The binder covers a patch of target strands, flanked by a helix and by the loop at the start of the chain, where hydrophobic side chains lie near several arginines. The target is an AbrB/MazE/SpoVT family DNA-binding domain-containing protein from Priestia, and the binder is a 125-residue nanobody. All structures and binding effects described here are computed, and none is measured in a laboratory.

Target sequence: MKSTGIECVIREGGRVVIPSKLRSILAIRNKDILEIKKEHETIFLTKHDFVSVSIQEGYWYNPVDSKGRIVIPEDIRIQLNINNRDVLLVYMEDEFLVLKKQVE

Starting nanobody: QVQLVETGGGLVQPGGSLRLSCTASGFTFSKNKMNWVRQAPGKGLEWLSGISPGGDNTYYADSVKGRFTISRDNAKNTLYLQMNSLQPDDTAVYFCAKFGIIDDEDDDEDDNQIWGQGTQVTVSS

Residues are numbered sequentially along each chain, not by an antibody scheme. In the starting model, nanobody framework residues Q39, L45, E46, W47, F95 and W115 mainly meet the target's opening loop and helix. The nanobody's CDR3 loop supplies F99, I101 through E105, and Q113. Each step mutates the incumbent, meaning the best nanobody so far.

## Step 1: D104N/Q113S

What happens when CDR3 takes D104N/Q113S, losing a charge and shortening a polar side chain?

The pair is predicted to be tolerated, with no advantage, so the start remains the incumbent. Binder D104 forms salt bridges with target R15 and R69 and rests on target V17, whereas N104 only grazes target R11. Binder S113 loses the contact with target I6. New interactions may compensate: binder D107 pairs with target R15, and binder D111 hydrogen-bonds to target S20.

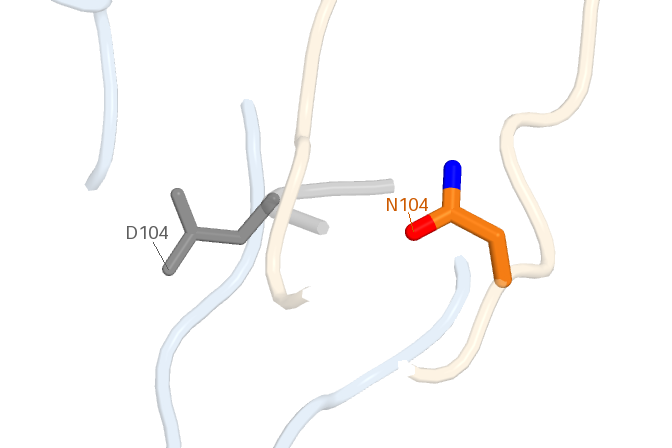
D104N, with the old binder laid onto the new pose, the old side chain gray and the new one orange; target residues are blue in close-ups, but none is near enough here. Here and below, any dashes link polar atoms that lie close in one sampled model; some don't hold up in repeat predictions, and the text doesn't count them.

## Step 2: D104Q

How does the design respond to D104Q alone?

No real change is predicted, and the incumbent stays. Glutamine gives up the salt bridges but lies against target R11, R15 and R69. With two neutral amides tolerated, the charge at binder position 104 appears dispensable.

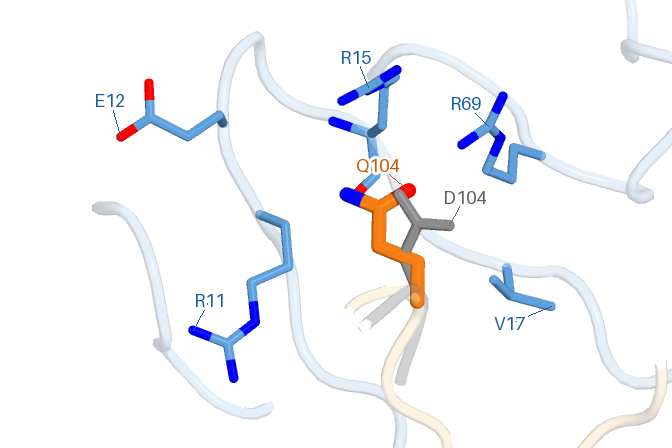
D104Q beside target R11, E12, R15, V17 and R69.

## Step 3: F99R/Q113W

Binder F99 and Q113 both touch target I6, so what follows from F99R/Q113W?

A large predicted loss follows, and the pair is dropped. Binder F99 normally covers target G5 and I6, but the variant has no reliably modelled pose from which to read new contacts. A charge on that nonpolar patch or the bulk of tryptophan could be responsible.

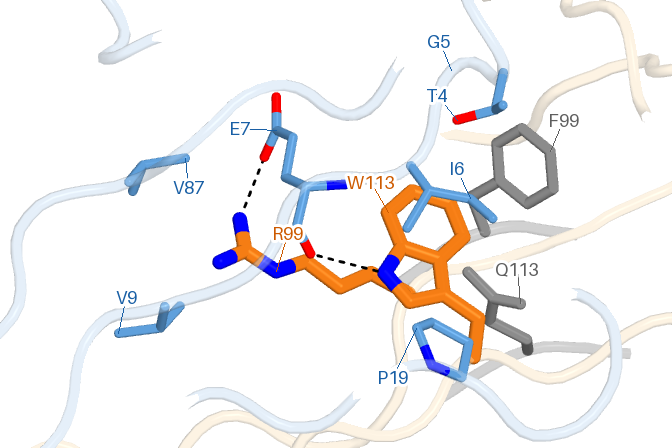
F99R/Q113W among target T4, G5, I6, E7, V9, P19 and V87.

## Step 4: F99D

What does F99D do by itself?

It is expected to hurt badly and is not kept. The binder can no longer be placed with confidence. This single mutation implicates position 99 directly: a small, strongly hydrated carboxylate is probably a poor substitute for a ring lying over target G5 and I6.

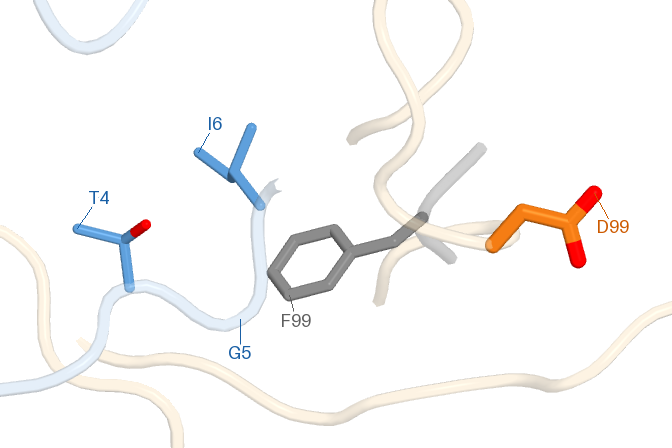
F99D near target T4, G5 and I6.

## Step 5: F99Q/I101Y

How does F99Q/I101Y, which brings in no charge, compare with the incumbent?

It is predicted to be severely damaging, leaving the incumbent in place. The old binder contacts, F99 with target G5 and I6 and I101 with target V9, give way to an uncertain pose. Losing the phenyl ring is a plausible cause, although the tyrosine may contribute.

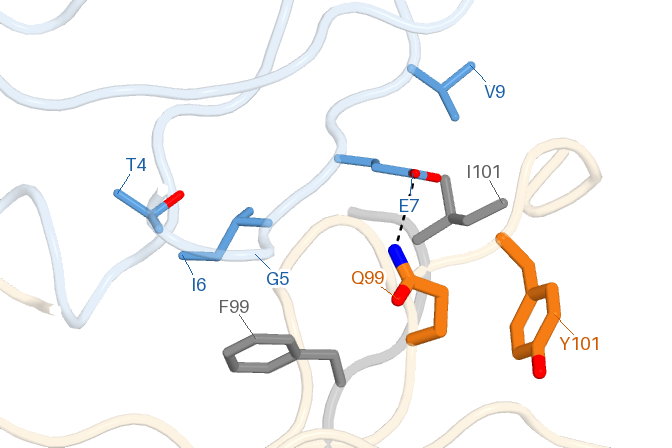
F99Q/I101Y with target T4, G5, I6, E7 and V9.

## Step 6: F99G

What if F99G removes the side chain altogether?

The result is a predicted loss, though smaller than with aspartate, and F99 stays. Again the pose is unreliable. Glycine leaves nothing to cover target G5 and I6, which suggests that losing the ring has a cost of its own and that an acid adds to it.

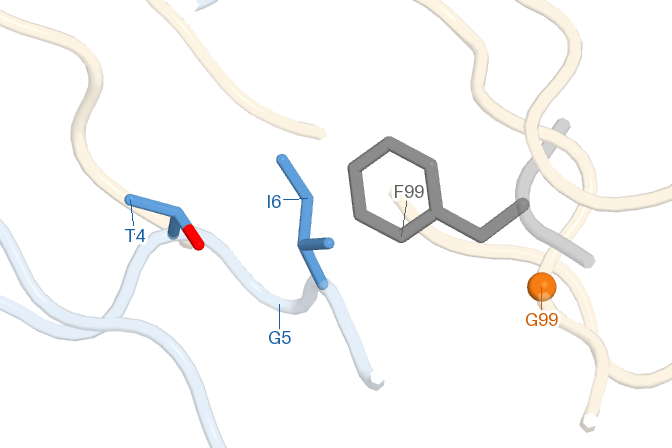
F99G next to target T4, G5 and I6.

## Step 7: F99T/D103Y

Where does F99T/D103Y leave the design?

The pair is expected to hurt and is set aside. It replaces both the ring over target G5 and I6 and an aspartate that touches target V9 and pairs with target R11. No dependable pose emerges. The outcome fits the other F99 replacements, but the tyrosine's share is unknown.

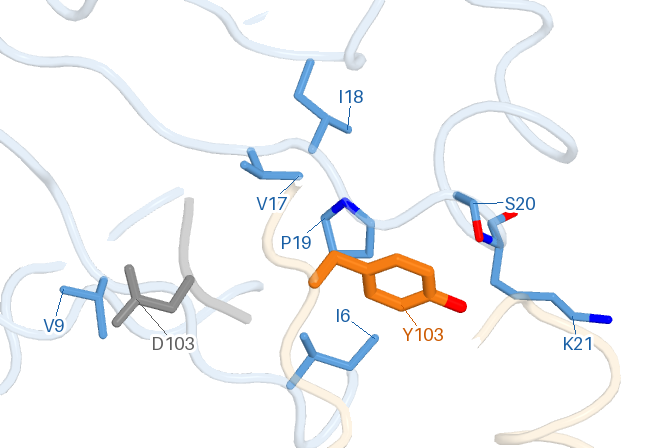
D103Y, with the variant laid onto the earlier design's pose, near target I6, V9, V17, I18, P19, S20 and K21.

## Step 8: D103G

Binder D103 makes a salt bridge with target R11, so what is the effect of D103G?

This is a predicted gain, and the variant becomes the incumbent. Glycine gives up the salt bridge and the contact with target V9, but its backbone hydrogen-bonds to target R11, while binder D106 takes over the charge pairing. Glycine's flexibility may let the loop settle around the arginine more comfortably.

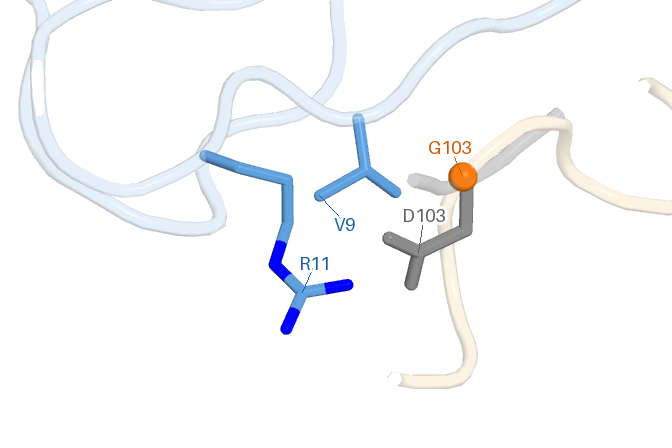
D103G alongside target V9 and R11.

## Step 9: I102W/G103Q

What comes of enlarging two neighbors with I102W/G103Q?

The combination is predicted to be damaging and is not carried forward. Binder I102 makes backbone hydrogen bonds with target E7 and V9 and nestles against target C8, V17 and P19; tryptophan merely brushes V9. Binder Q103 trades its backbone bond for glancing contacts with target V9, R11 and R85.

Binder Q113 reaches target P19, but binder Q39 leaves target I25 and binder D106 loses its salt bridge. The indole may be too large for the site, though losing glycine could also matter.

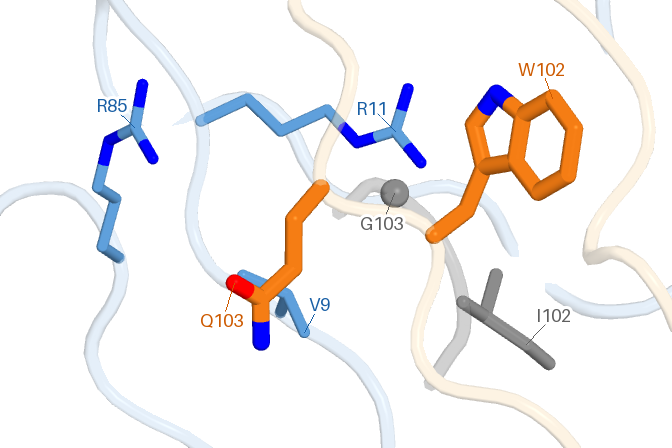
I102W/G103Q, with the old binder laid onto the new pose, beside target V9, R11 and R85.

## Step 10: N57S

How does the CDR2 mutation N57S fare?

It is predicted to be neutral, so the incumbent holds. Neither asparagine nor serine keeps a lasting contact with the target, which probably explains why exchanging these small polar residues matters so little.

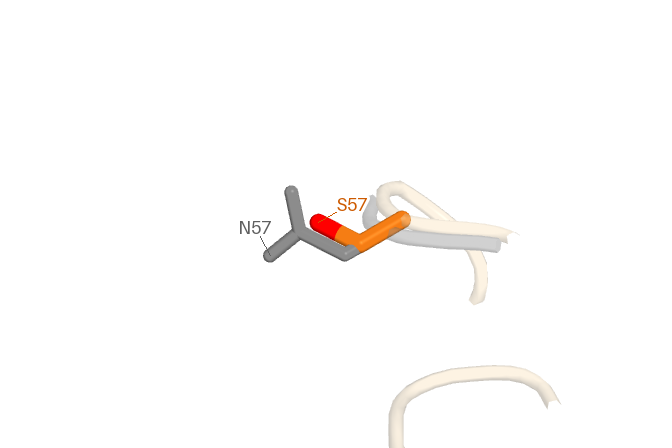
N57S, with no target residue close enough to draw.

## Step 11: K31D/E105D

What results from K31D/E105D, a charge reversal in CDR1 with a shorter acid in CDR3?

Together they are expected to help, and both join D103G in the incumbent. Binder E105 only skims target R11, whereas D105 hydrogen-bonds to it through the backbone. Binder position 31 makes no stable contact before or after, although added negative charge might suit this arginine-rich surface. This step alone cannot assign the credit.

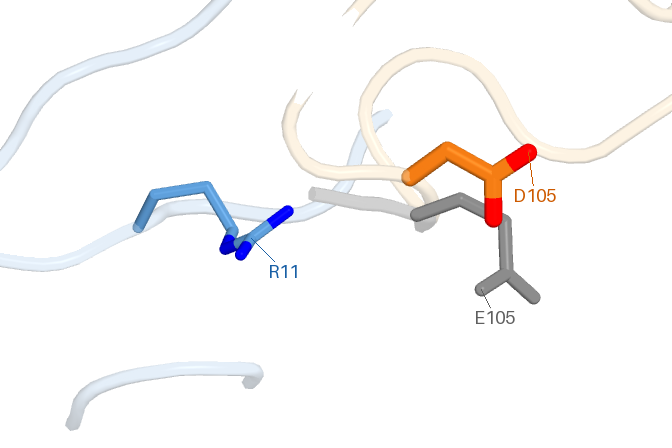
E105D beside target R11.

## Step 12: I102L/E109D

How do two conservative exchanges, I102L/E109D, affect the design?

They bring a predicted loss and are discarded. Binder L102 keeps the backbone bonds to target E7 and V9 and the packing against target C8, V17 and P19, but lacks the contact that isoleucine now makes with target I6. Binder D109 loses a faint contact with target V17. Side-chain branching at 102 may matter, but either mutation could be responsible.

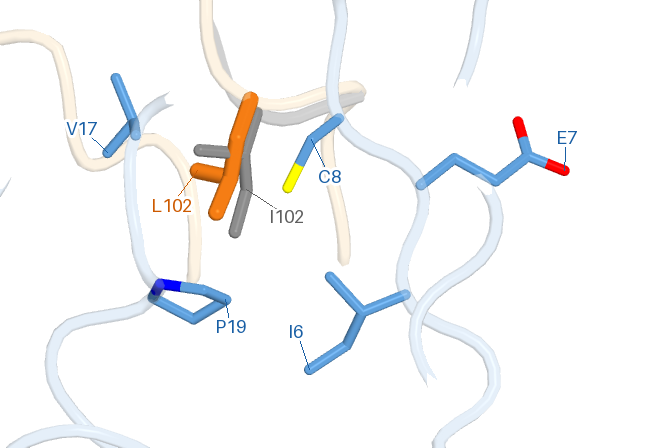
I102L amid target I6, E7, C8, V17 and P19.

## Step 13: D105E

What happens when D105E restores glutamate while binder D31 remains?

The reversal is predicted to be tolerated, with no gain, and the incumbent keeps D105. The backbone bond to target R11 fades to a light touch at little apparent cost. This hints that K31D contributes to the earlier gain, although direct contacts do not explain how.

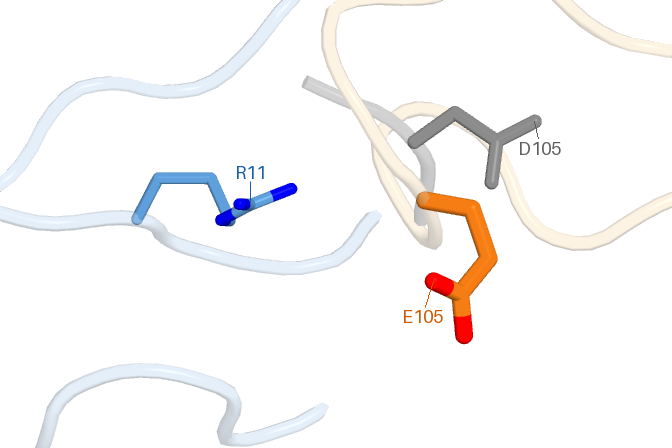
D105E next to target R11.

## Step 14: G100V

What is the effect of adding a branched side chain with G100V?

It is predicted to be advantageous, and V100 enters the incumbent. Both glycine and valine hardly touch target E7, so the contact changes lie elsewhere. Binder D104 now rests on target V9, binder D106 pairs with target R85, and binder D111 hydrogen-bonds to the backbone of target S20, which binder D110 leaves. Valine may act by restricting the shapes CDR3 can adopt.

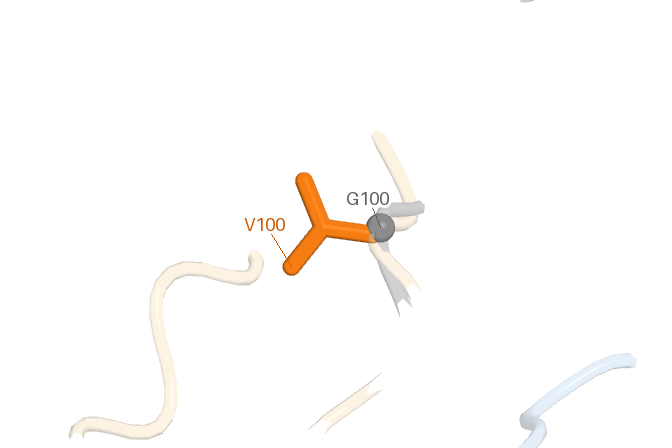
G100V, with no target residue near enough to show.

## Step 15: D104P

How does the loop respond to D104P?

Proline is expected to hurt greatly, so D104 stays. The aspartate touches target V9 and makes a backbone hydrogen bond to target R85, whereas proline only leans on R85. Binder D111 gains contact with target P19, but binder I102 loses target I6 and C8 and its backbone bond to target E7. Since amides at 104 are tolerated in the starting design, proline's constrained backbone is a likelier cause than the missing charge.

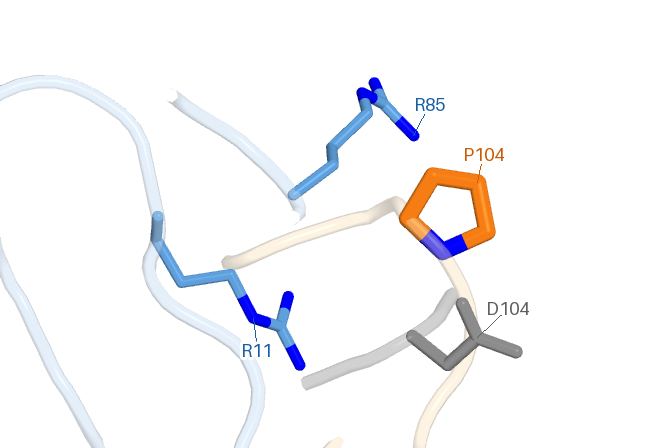
D104P, with the old binder laid onto the new pose, near target R11 and R85.

## Step 16: D111I

What follows when D111I exchanges an acid for a hydrophobic residue?

The predicted loss is large, and the incumbent is unchanged. Binder D111 sits against target S20 and hydrogen-bonds to both its backbone and its side chain; isoleucine holds no steady contact. Binder I101 picks up target V9, but binder D104 loses it, and binder D104 and D106 both release target R85. The aspartate plausibly fastens CDR3 to the target helix.

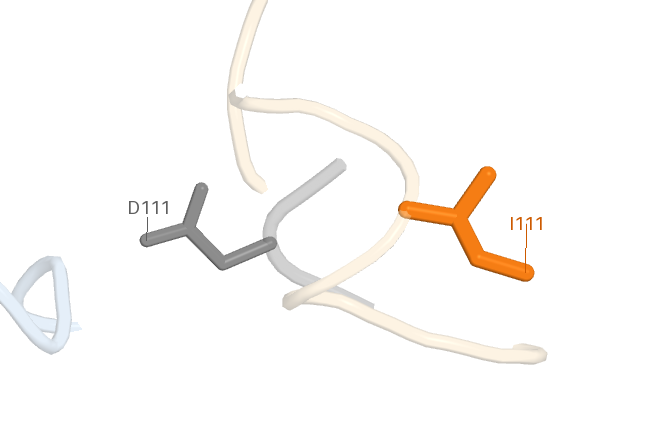
D111I, with the old binder laid onto the new pose and no target residue close enough to draw.

## Step 17: D105W

What does an aromatic side chain do in D105W?

It is predicted to be damaging and is not adopted. The backbone bond to target R11 survives, but binder L45 loses target T4, binder D106 loses its salt bridge to target R85, and binder D111 no longer packs against target S20. As either acid is acceptable here, tryptophan's bulk or lack of charge may shift the wider interface.

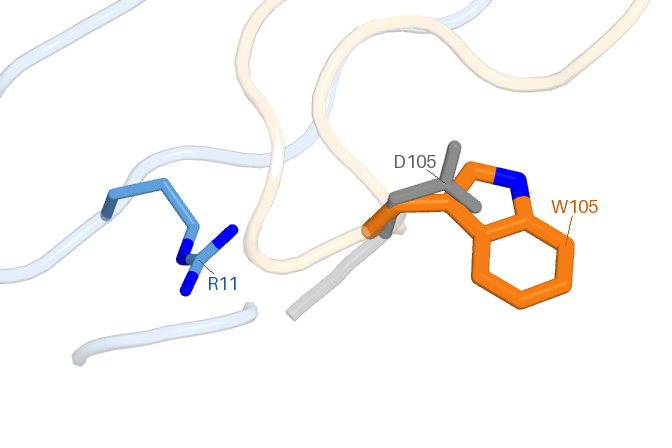
D105W beside target R11.

## Step 18: F99S/D106E

How does F99S/D106E compare with the incumbent?

It gives a large predicted loss, and neither mutation is kept. Binder S99 lets go of target G5 and I6. Binder E106 only grazes target R11, lacking aspartate's backbone bond to it and the salt bridge to target R85. Binder L45 loses target T4 and M92, and binder I102 loses target I6, although binder D111 gains target P19. Removing F99 again looks costly, but D106E is not tested alone.

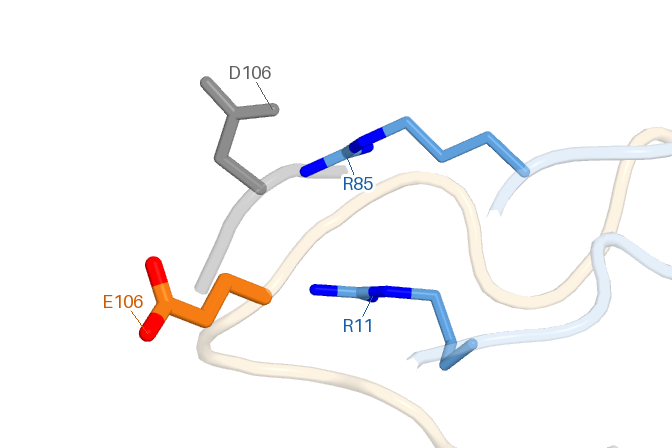
D106E with target R11 and R85.

## The resulting design

The best design overall carries K31D/G100V/D103G/E105D. It shows a large predicted gain over the start and has a confidently modelled interface.

Final nanobody: QVQLVETGGGLVQPGGSLRLSCTASGFTFSDNKMNWVRQAPGKGLEWLSGISPGGDNTYYADSVKGRFTISRDNAKNTLYLQMNSLQPDDTAVYFCAKFVIIGDDDDDEDDNQIWGQGTQVTVSS

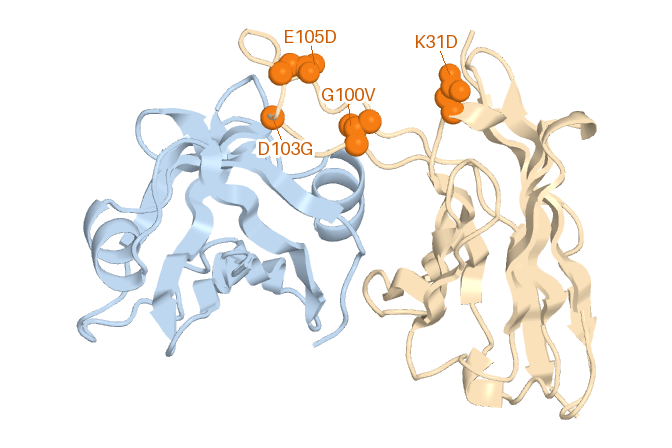
The whole final complex, with the target pale blue, the binder pale orange and the side chains that differ from the start as orange spheres.

## What this target wants

The predictions favor a hydrophobic center in CDR3. Binder F99 covers target G5 and I6, and every variant replacing it is a predicted loss. Binder I102 pairs its backbone with target E7 and V9 and fits against target I6, C8, V17 and P19. Isoleucine appears preferred there, though both replacements come with a second mutation.

Around that center, the predictions favor a polar, acidic loop shaped by binder V100 and G103. The binder backbone at 103, 105 and 106 engages target R11, binder D106 and E109 pair with target R85 and R69 respectively, and binder D111 hydrogen-bonds to target S20. In the designs tested, binder position 104 tolerates an amide, 105 either acid and 57 a serine.

The framework supplies the rest, although no step tests it. Binder E46 pairs with target K2, binder W47 lies along target S3 to G5, binder Q39 and L45 meet target I25, and binder F95 and W115 rest on target K21.

The predictions argue against small, polar or charged residues at binder position 99, proline at 104, tryptophan at 105 and isoleucine at 111, and more tentatively against extra bulk at 102. They favor preserving the packing and backbone geometry of CDR3 over keeping every salt bridge.